Scientist: The site on this bacterial cupin type-2 domain-containing protein is mostly loops, with aromatic rings lying among acidic side chains and exposed backbone. How does a helical minibinder cover the rings while satisfying the polar groups around them?

The target sequence is MEVKNIETELKNAPIDKGASIKIAKLTGDDALSIFAAEVAPHSRLNPHYHTSGIETYQVYRGTGLMRIGRPDGETAVWTDELHVKTGDCFSIPEGSVHQIVNESDAPLMVIFSCPAAHLGNDRFFVKD

The 66-residue starting binder is NEFIRKLLEFFKEEMAEFRDLMSEGNKEVEENPDVSEEDKKAFYKFRDAGFMFFFPVIDLLRELLQ

Predicted starting complex, target first:
């Protein structure tokens, strides 16, 4: 059994090319995987959606704005915004475009869980 | 209802195949320098239109089984 530490893994994590934020896999299998992500100050996730499976979020450190919408062929049609802070938990259903935004001067760190395919062939970016 | 269940499985399988094709298409338009920006936009519009067909159909079929 391999043990990984959230902060250690994020310190060494590369910027995910598609998402434009740090992402590190922590644990899990194809059916359920857990990742950490770090959004630098004044930065944001490239918006995207998944077609199958829920994605859960836990704010580990910091504050942010989670934008939620539907895909529309170019950008998203944004329908909701959630102001989130350390300790908040929420879910993103399949088919929802989502983008986490860090408007603060400190890093925003989240833990998210999903099927492993959400970081592979089931991840579809829309234009920001 | 057995008929609705068969339809749901059919559309879920079709969406999974479409997803795999769209994943391959994403790589092609992002990695091939010969794909114009106009063709990239057309691909993304096609991709999103496809999923916007599948999502509500599958959601409705799930509701009908409940």
């Amino acid at each position: 059994m391999e043990v990984k530490n959230i902060e250690t893994e994020l310190k060494n994590a590369p910027i995910d090319k598609g998402a434009s934020i740090k992402i590190a896999k922590l644990t899990g299998d194809d059916a359920l995987s857990i990742f950490a992500a770090e959004v630098a100050p004044h930065s944001r996730l490239n918006p995207h959606y998944h077609t199958s499976g829920i994605e859960t979020y836990q704010v580990y450190r910091g504050t942010g704005l989670m934008r939620i919408g539907r895909p529309d062929g170019e950008t998203a049609v944004w329908t909701d915004e959630l102001h989130v802070k350390t300790g908040d938990c929420f879910s993103i259903p399949e088919g929802s475009v989502h983008q986490i935004v860090n408007e603060s001067d400190a890093p925003l760190m989240v833990i998210f869980s999903c099927p492993a395919a959400h970081l592979g062939n089931d991840r579809f970016f829309v234009k920001d | 209802n057995e008929f609705i269940r068969k339809l749901l499985e059919f559309f879920k399988e079709e969406m999974a195949e479409f997803r795999d094709l769209m994943s391959e298409g994403n790589k092609e338009v992002e990695e091939n320098p010969d794909v114009s920006e106009e063709d990239k936009k057309a691909f993304y519009k096609f991709r999103d239109a496809g999923f916007m067909f599948f999502f509500p159909v599958i959601d409705l079929l799930r509701e009908l089984l409940q």

Colleague: It uses two helices. The first lies against the target's T51, N121, D122 and F124. The second meets Y49, P71, G73 and E94, and sets the binder's F51 and F55 against Y49 and T51. All the structures and binding effects we discuss are computed predictions, and none is a measurement.

Scientist: Take R47T, in the binder's second helix. The arginine rests on the target's F124 and hydrogen bonds to the backbone of F125. What does the swap do to the predicted strength of the complex?

Colleague: Weakens it, and the binder can no longer be placed reliably. Threonine is probably too short to cover the ring and reach that backbone. We keep the starting design as the working design.

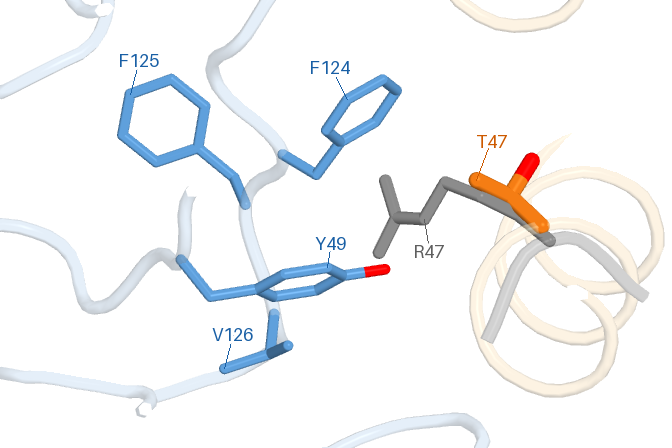
R47T beside the target's Y49, F124, F125 and V126, with the old side chain gray, the new one orange and target residues blue. The close-ups each come from a single predicted structure, whose polar contacts are dashed; only those that persist from model to model count as bonds in the text.

Scientist: In the first helix, N26 lies against the target's F124. Does N26D confer improved recognition in the model?

Colleague: Yes, predicted recognition improves, and N26D enters the working design. The aspartate only grazes the target's R123 and F124, without a salt bridge, so the contacts don't explain the gain.

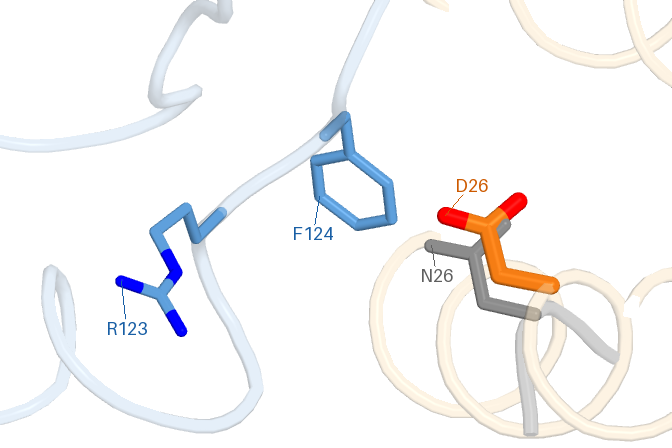
N26D with the target's R123 and F124.

Scientist: The binder's D48 touches the target's Y49, P71 and G73, hydrogen bonding to Y49 and the G73 backbone. Might the D48N variant be expected to bind more poorly?

Colleague: No, it should bind better by the prediction, so we carry it forward. Asparagine retains those hydrogen bonds and the contact with P71. A neutral amide probably costs less to pull out of water than a carboxylate, and it may sit more comfortably by a loop bearing the target's acidic E74.

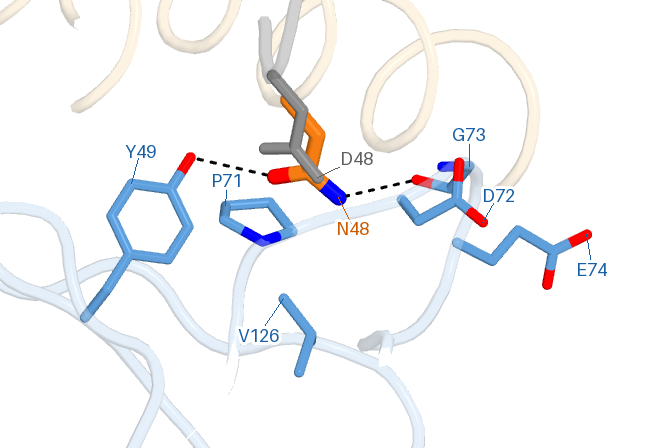
D48N with the target's Y49, P71, D72, G73, E74 and V126.

Scientist: The binder's D26 just brushes the target's R123 and F124. Is the D26P variant predicted to bind more strongly?

Colleague: No, it appears to bind far more weakly, and D26 stays. Proline makes no lasting contact, and the binder's M15 and M22 lose their hold on the target's T51 and F124. Lacking a backbone amide hydrogen, proline probably distorts the first helix and displaces residues well beyond itself.

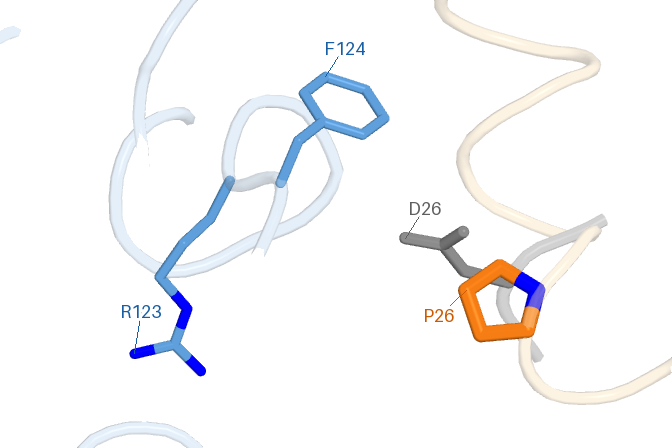
D26P with the target's R123 and F124.

Scientist: M15, also in the first helix, leans on the target's T51. What does M15K do to the modelled strength of the complex?

Colleague: Strengthens it, and the working design becomes N26D+D48N+M15K. Lysine hydrogen bonds to the T51 backbone and forms a salt bridge with the target's E94. It is long and flexible like methionine, but its charged tip likely makes better use of this polar spot.

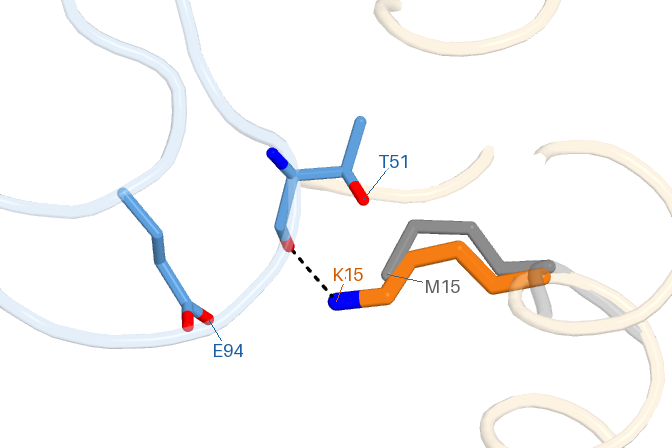
M15K with the target's T51 and E94.

Scientist: One turn along, the binder's R19 lies across the target's D122 and F124. Does R19E improve predicted recognition?

Colleague: No, it worsens greatly, so we keep R19. Glutamate still touches both residues and hydrogen bonds to the target's T51, but it brings negative charge close to D122. The binder's K15 and S23 gain hydrogen bonds to the target's S52 and N121, while D20 loses its bond to N121. Repulsion and the loss of arginine's long side chain plausibly outweigh the additions.

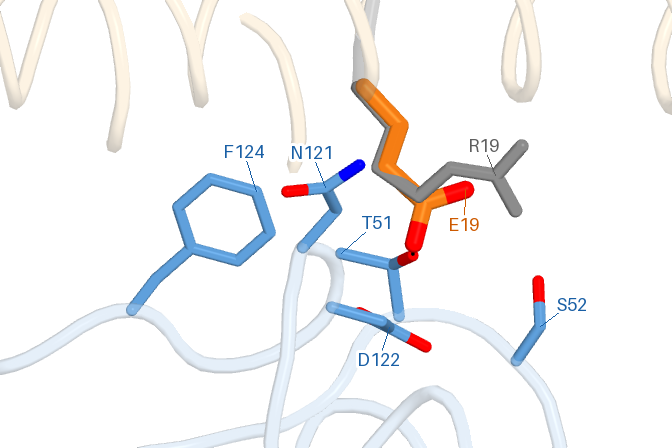
R19E with the target's T51, S52, N121, D122 and F124.

Scientist: The binder's D20 hydrogen bonds to the target's N121. Might the D20K variant be expected to bind more poorly?

Colleague: Yes, poorer binding is expected, and D20 remains. Lysine finds no stable partner, although the binder's R19 picks up a hydrogen bond to the target's T51. The short carboxylate seems well placed to accept a bond from N121, something lysine's charged tip cannot do.

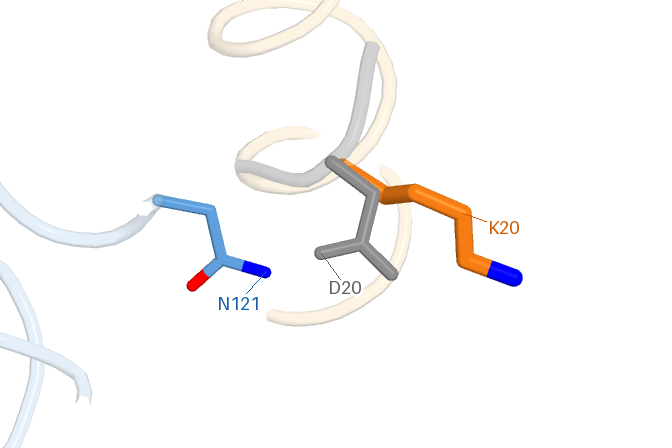
D20K with the target's N121.

Scientist: Back to the binder's R47, with its contacts to the target's F124 ring and F125 backbone. Is the R47Q variant predicted to bind more strongly?

Colleague: No, it appears to bind much more weakly, and no dependable arrangement of the complex emerges. Glutamine can donate hydrogen bonds, but it lacks arginine's reach and flat, charged end, which probably matter together here. The arginine stays.

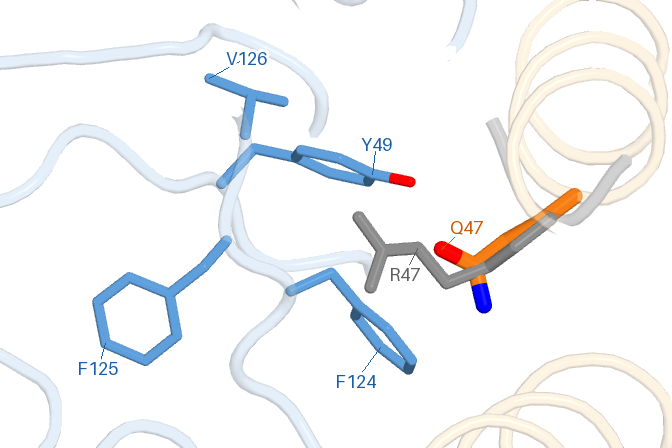
R47Q with the target's Y49, F124, F125 and V126.

Scientist: P56 sits in the binder's second helix without any sustained target contact. What does P56A do to the computed strength of the complex?

Colleague: Strengthens it, so P56A joins the working design. Alanine doesn't engage the target either, which suggests an indirect effect. It favors helices and restores a backbone amide hydrogen, perhaps steadying the stretch that presents the binder's F51, M52 and F55.

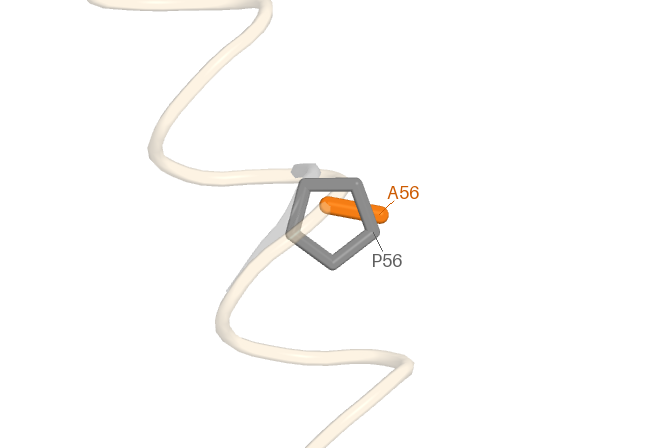
P56A, with no target residue near enough to be drawn.

Scientist: What about R19N, replacing the binder arginine that rests on the target's D122 and F124? Does it confer improved recognition in the prediction?

Colleague: No, recognition worsens, and R19 is retained. Asparagine hydrogen bonds to the target's T51 and D122 and still touches F124, but the binder's D20 again loses N121. Since a neutral replacement also fares worse, repulsion is unlikely to be the whole story. Arginine's length and positive charge may both help seat this helix.

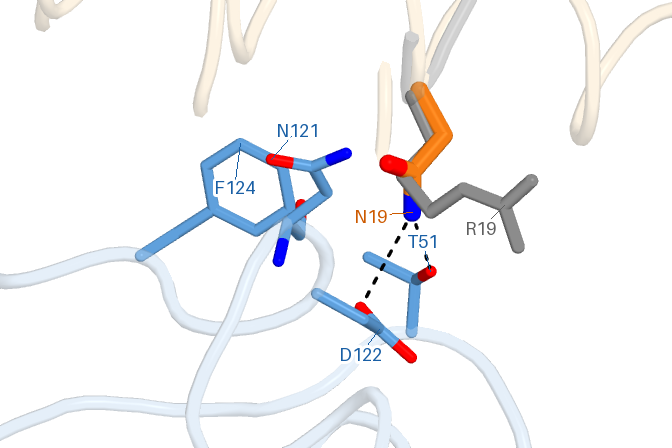
R19N with the target's T51, N121, D122 and F124.

Scientist: L60, in the binder's second helix, has no persistent contact with the target. Might the L60E variant be expected to bind more poorly?

Colleague: No, predicted binding is similar, and the working design keeps leucine. Glutamate also stays clear of the target, so its charge presumably has little to act on.

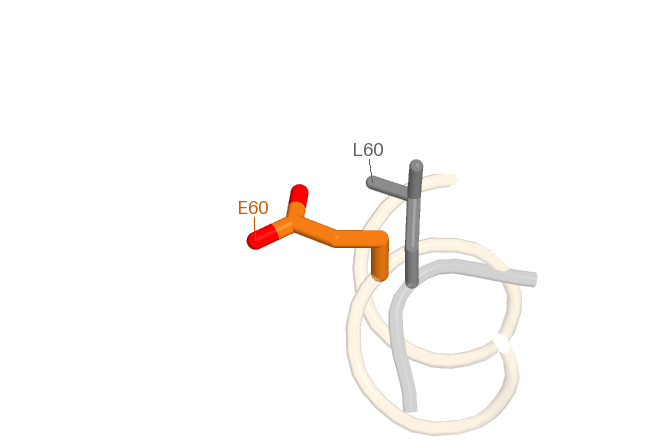
L60E, with no target residue within drawing range.

Scientist: R47G removes the binder side chain that meets the target's F124 and the F125 backbone. Is this variant predicted to bind more strongly?

Colleague: No, it appears far weaker, so R47 stays. Glycine only skims the target's Y49. Elsewhere, the binder's S23 comes off F124, K41 comes off E74, and R62 loses its salt bridge with E94. With the threonine and glutamine results, this suggests that the arginine anchors the whole arrangement, though glycine may also loosen the helix.

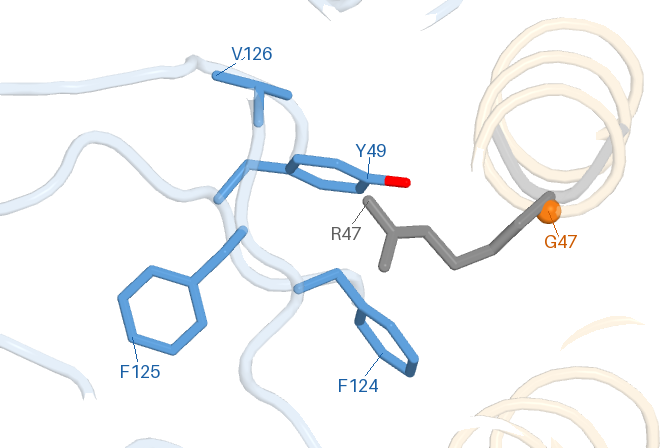
R47G with the target's Y49, F124, F125 and V126.

Scientist: The binder's M52 sits against the target's P71. What does M52L do to the predicted strength of the complex?

Colleague: Nothing notable, and we keep methionine. Leucine covers P71 too, so either nonpolar side chain seems adequate for the proline ring.

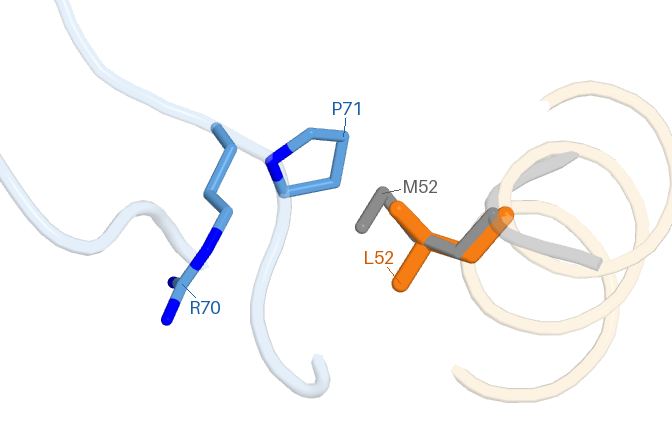
M52L with the target's R70 and P71.

Scientist: Return to the binder's D26 and its glancing contact with the target's R123 and F124. Does D26T confer improved recognition?

Colleague: No, modelled recognition is about the same, and D26 stays. Threonine makes only a faint contact with F124. A neutral residue doing as well argues against attraction to R123 as the source of aspartate's earlier advantage.

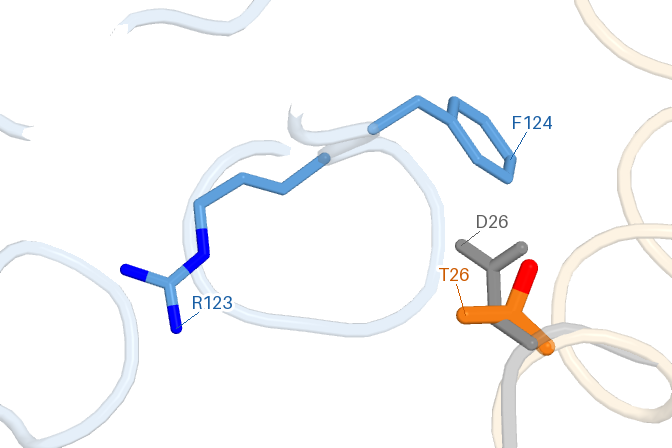
D26T with the target's R123 and F124.

Scientist: M22, in the binder's first helix, nestles against the target's F124. Might the M22W variant be expected to bind more poorly?

Colleague: Yes, much poorer binding is expected, so methionine remains. Tryptophan still touches F124, and the binder's R19 gains a salt bridge with the target's D122. However, the binder's S23 loses F124 and D20 loses N121. The large, rigid ring probably crowds a spot that flexible methionine can fit, shifting its neighbors.

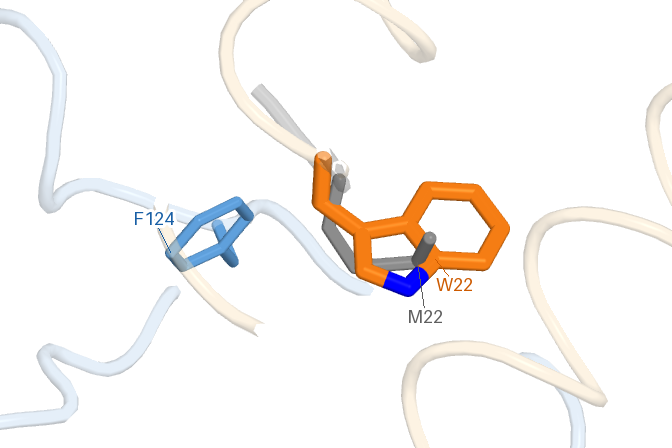
M22W with the target's F124.

Scientist: I4, near the start of the binder's first helix, makes no regular target contact. Is the I4V variant predicted to bind more strongly?

Colleague: No, it appears comparable, and isoleucine stays. Valine is likewise away from the target, where trimming a methyl group probably matters little.

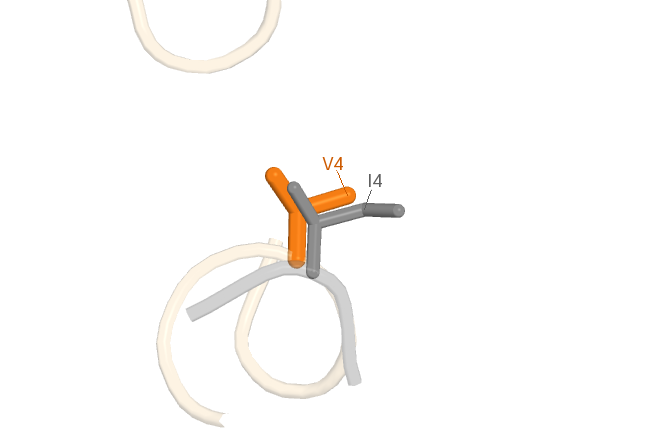
I4V, with no target residue close enough to show.

Scientist: Which design comes out best overall?

Colleague: The one carrying M15K+N26D+D48N+P56A. It is predicted to bind far better than the starting design, and its interface is modelled with confidence.

Its sequence is NEFIRKLLEFFKEEKAEFRDLMSEGDKEVEENPDVSEEDKKAFYKFRNAGFMFFFAVIDLLRELLQ

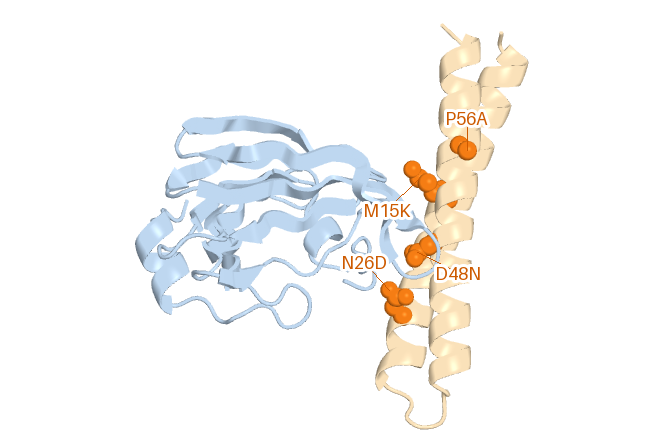
The whole final complex, with the target pale blue, the binder pale orange and the side chains that differ from the start as orange spheres.

Scientist: So what does this target want from a binder?

Colleague: The predictions favor a close fit around the target's F124. That means arginine at binder position 47, also reaching the F125 backbone, arginine at 19 beside D122, and flexible methionine at 22. The binder's F51 and F55 cover the target's Y49 and T51, though no swap tests them, and either methionine or leucine at 52 suits P71.

Among the polar contacts, they favor aspartate at binder position 20 for the target's N121, neutral asparagine at 48 for Y49 and the G73 backbone, and lysine at 15 for the T51 backbone and E94, which the binder's R62 also pairs with. Alanine is preferred to proline at 56, aspartate or threonine serves at 26, and positions 4 and 60 tolerate the swaps tried.

They disfavor shortening the arginines at 19 and 47, placing an acid next to the target's D122, reversing the charge at 20, putting tryptophan at 22, and interrupting either helix with proline. A new hydrogen bond or salt bridge may not pay off if it comes at the cost of the contacts around the target's N121 and F124.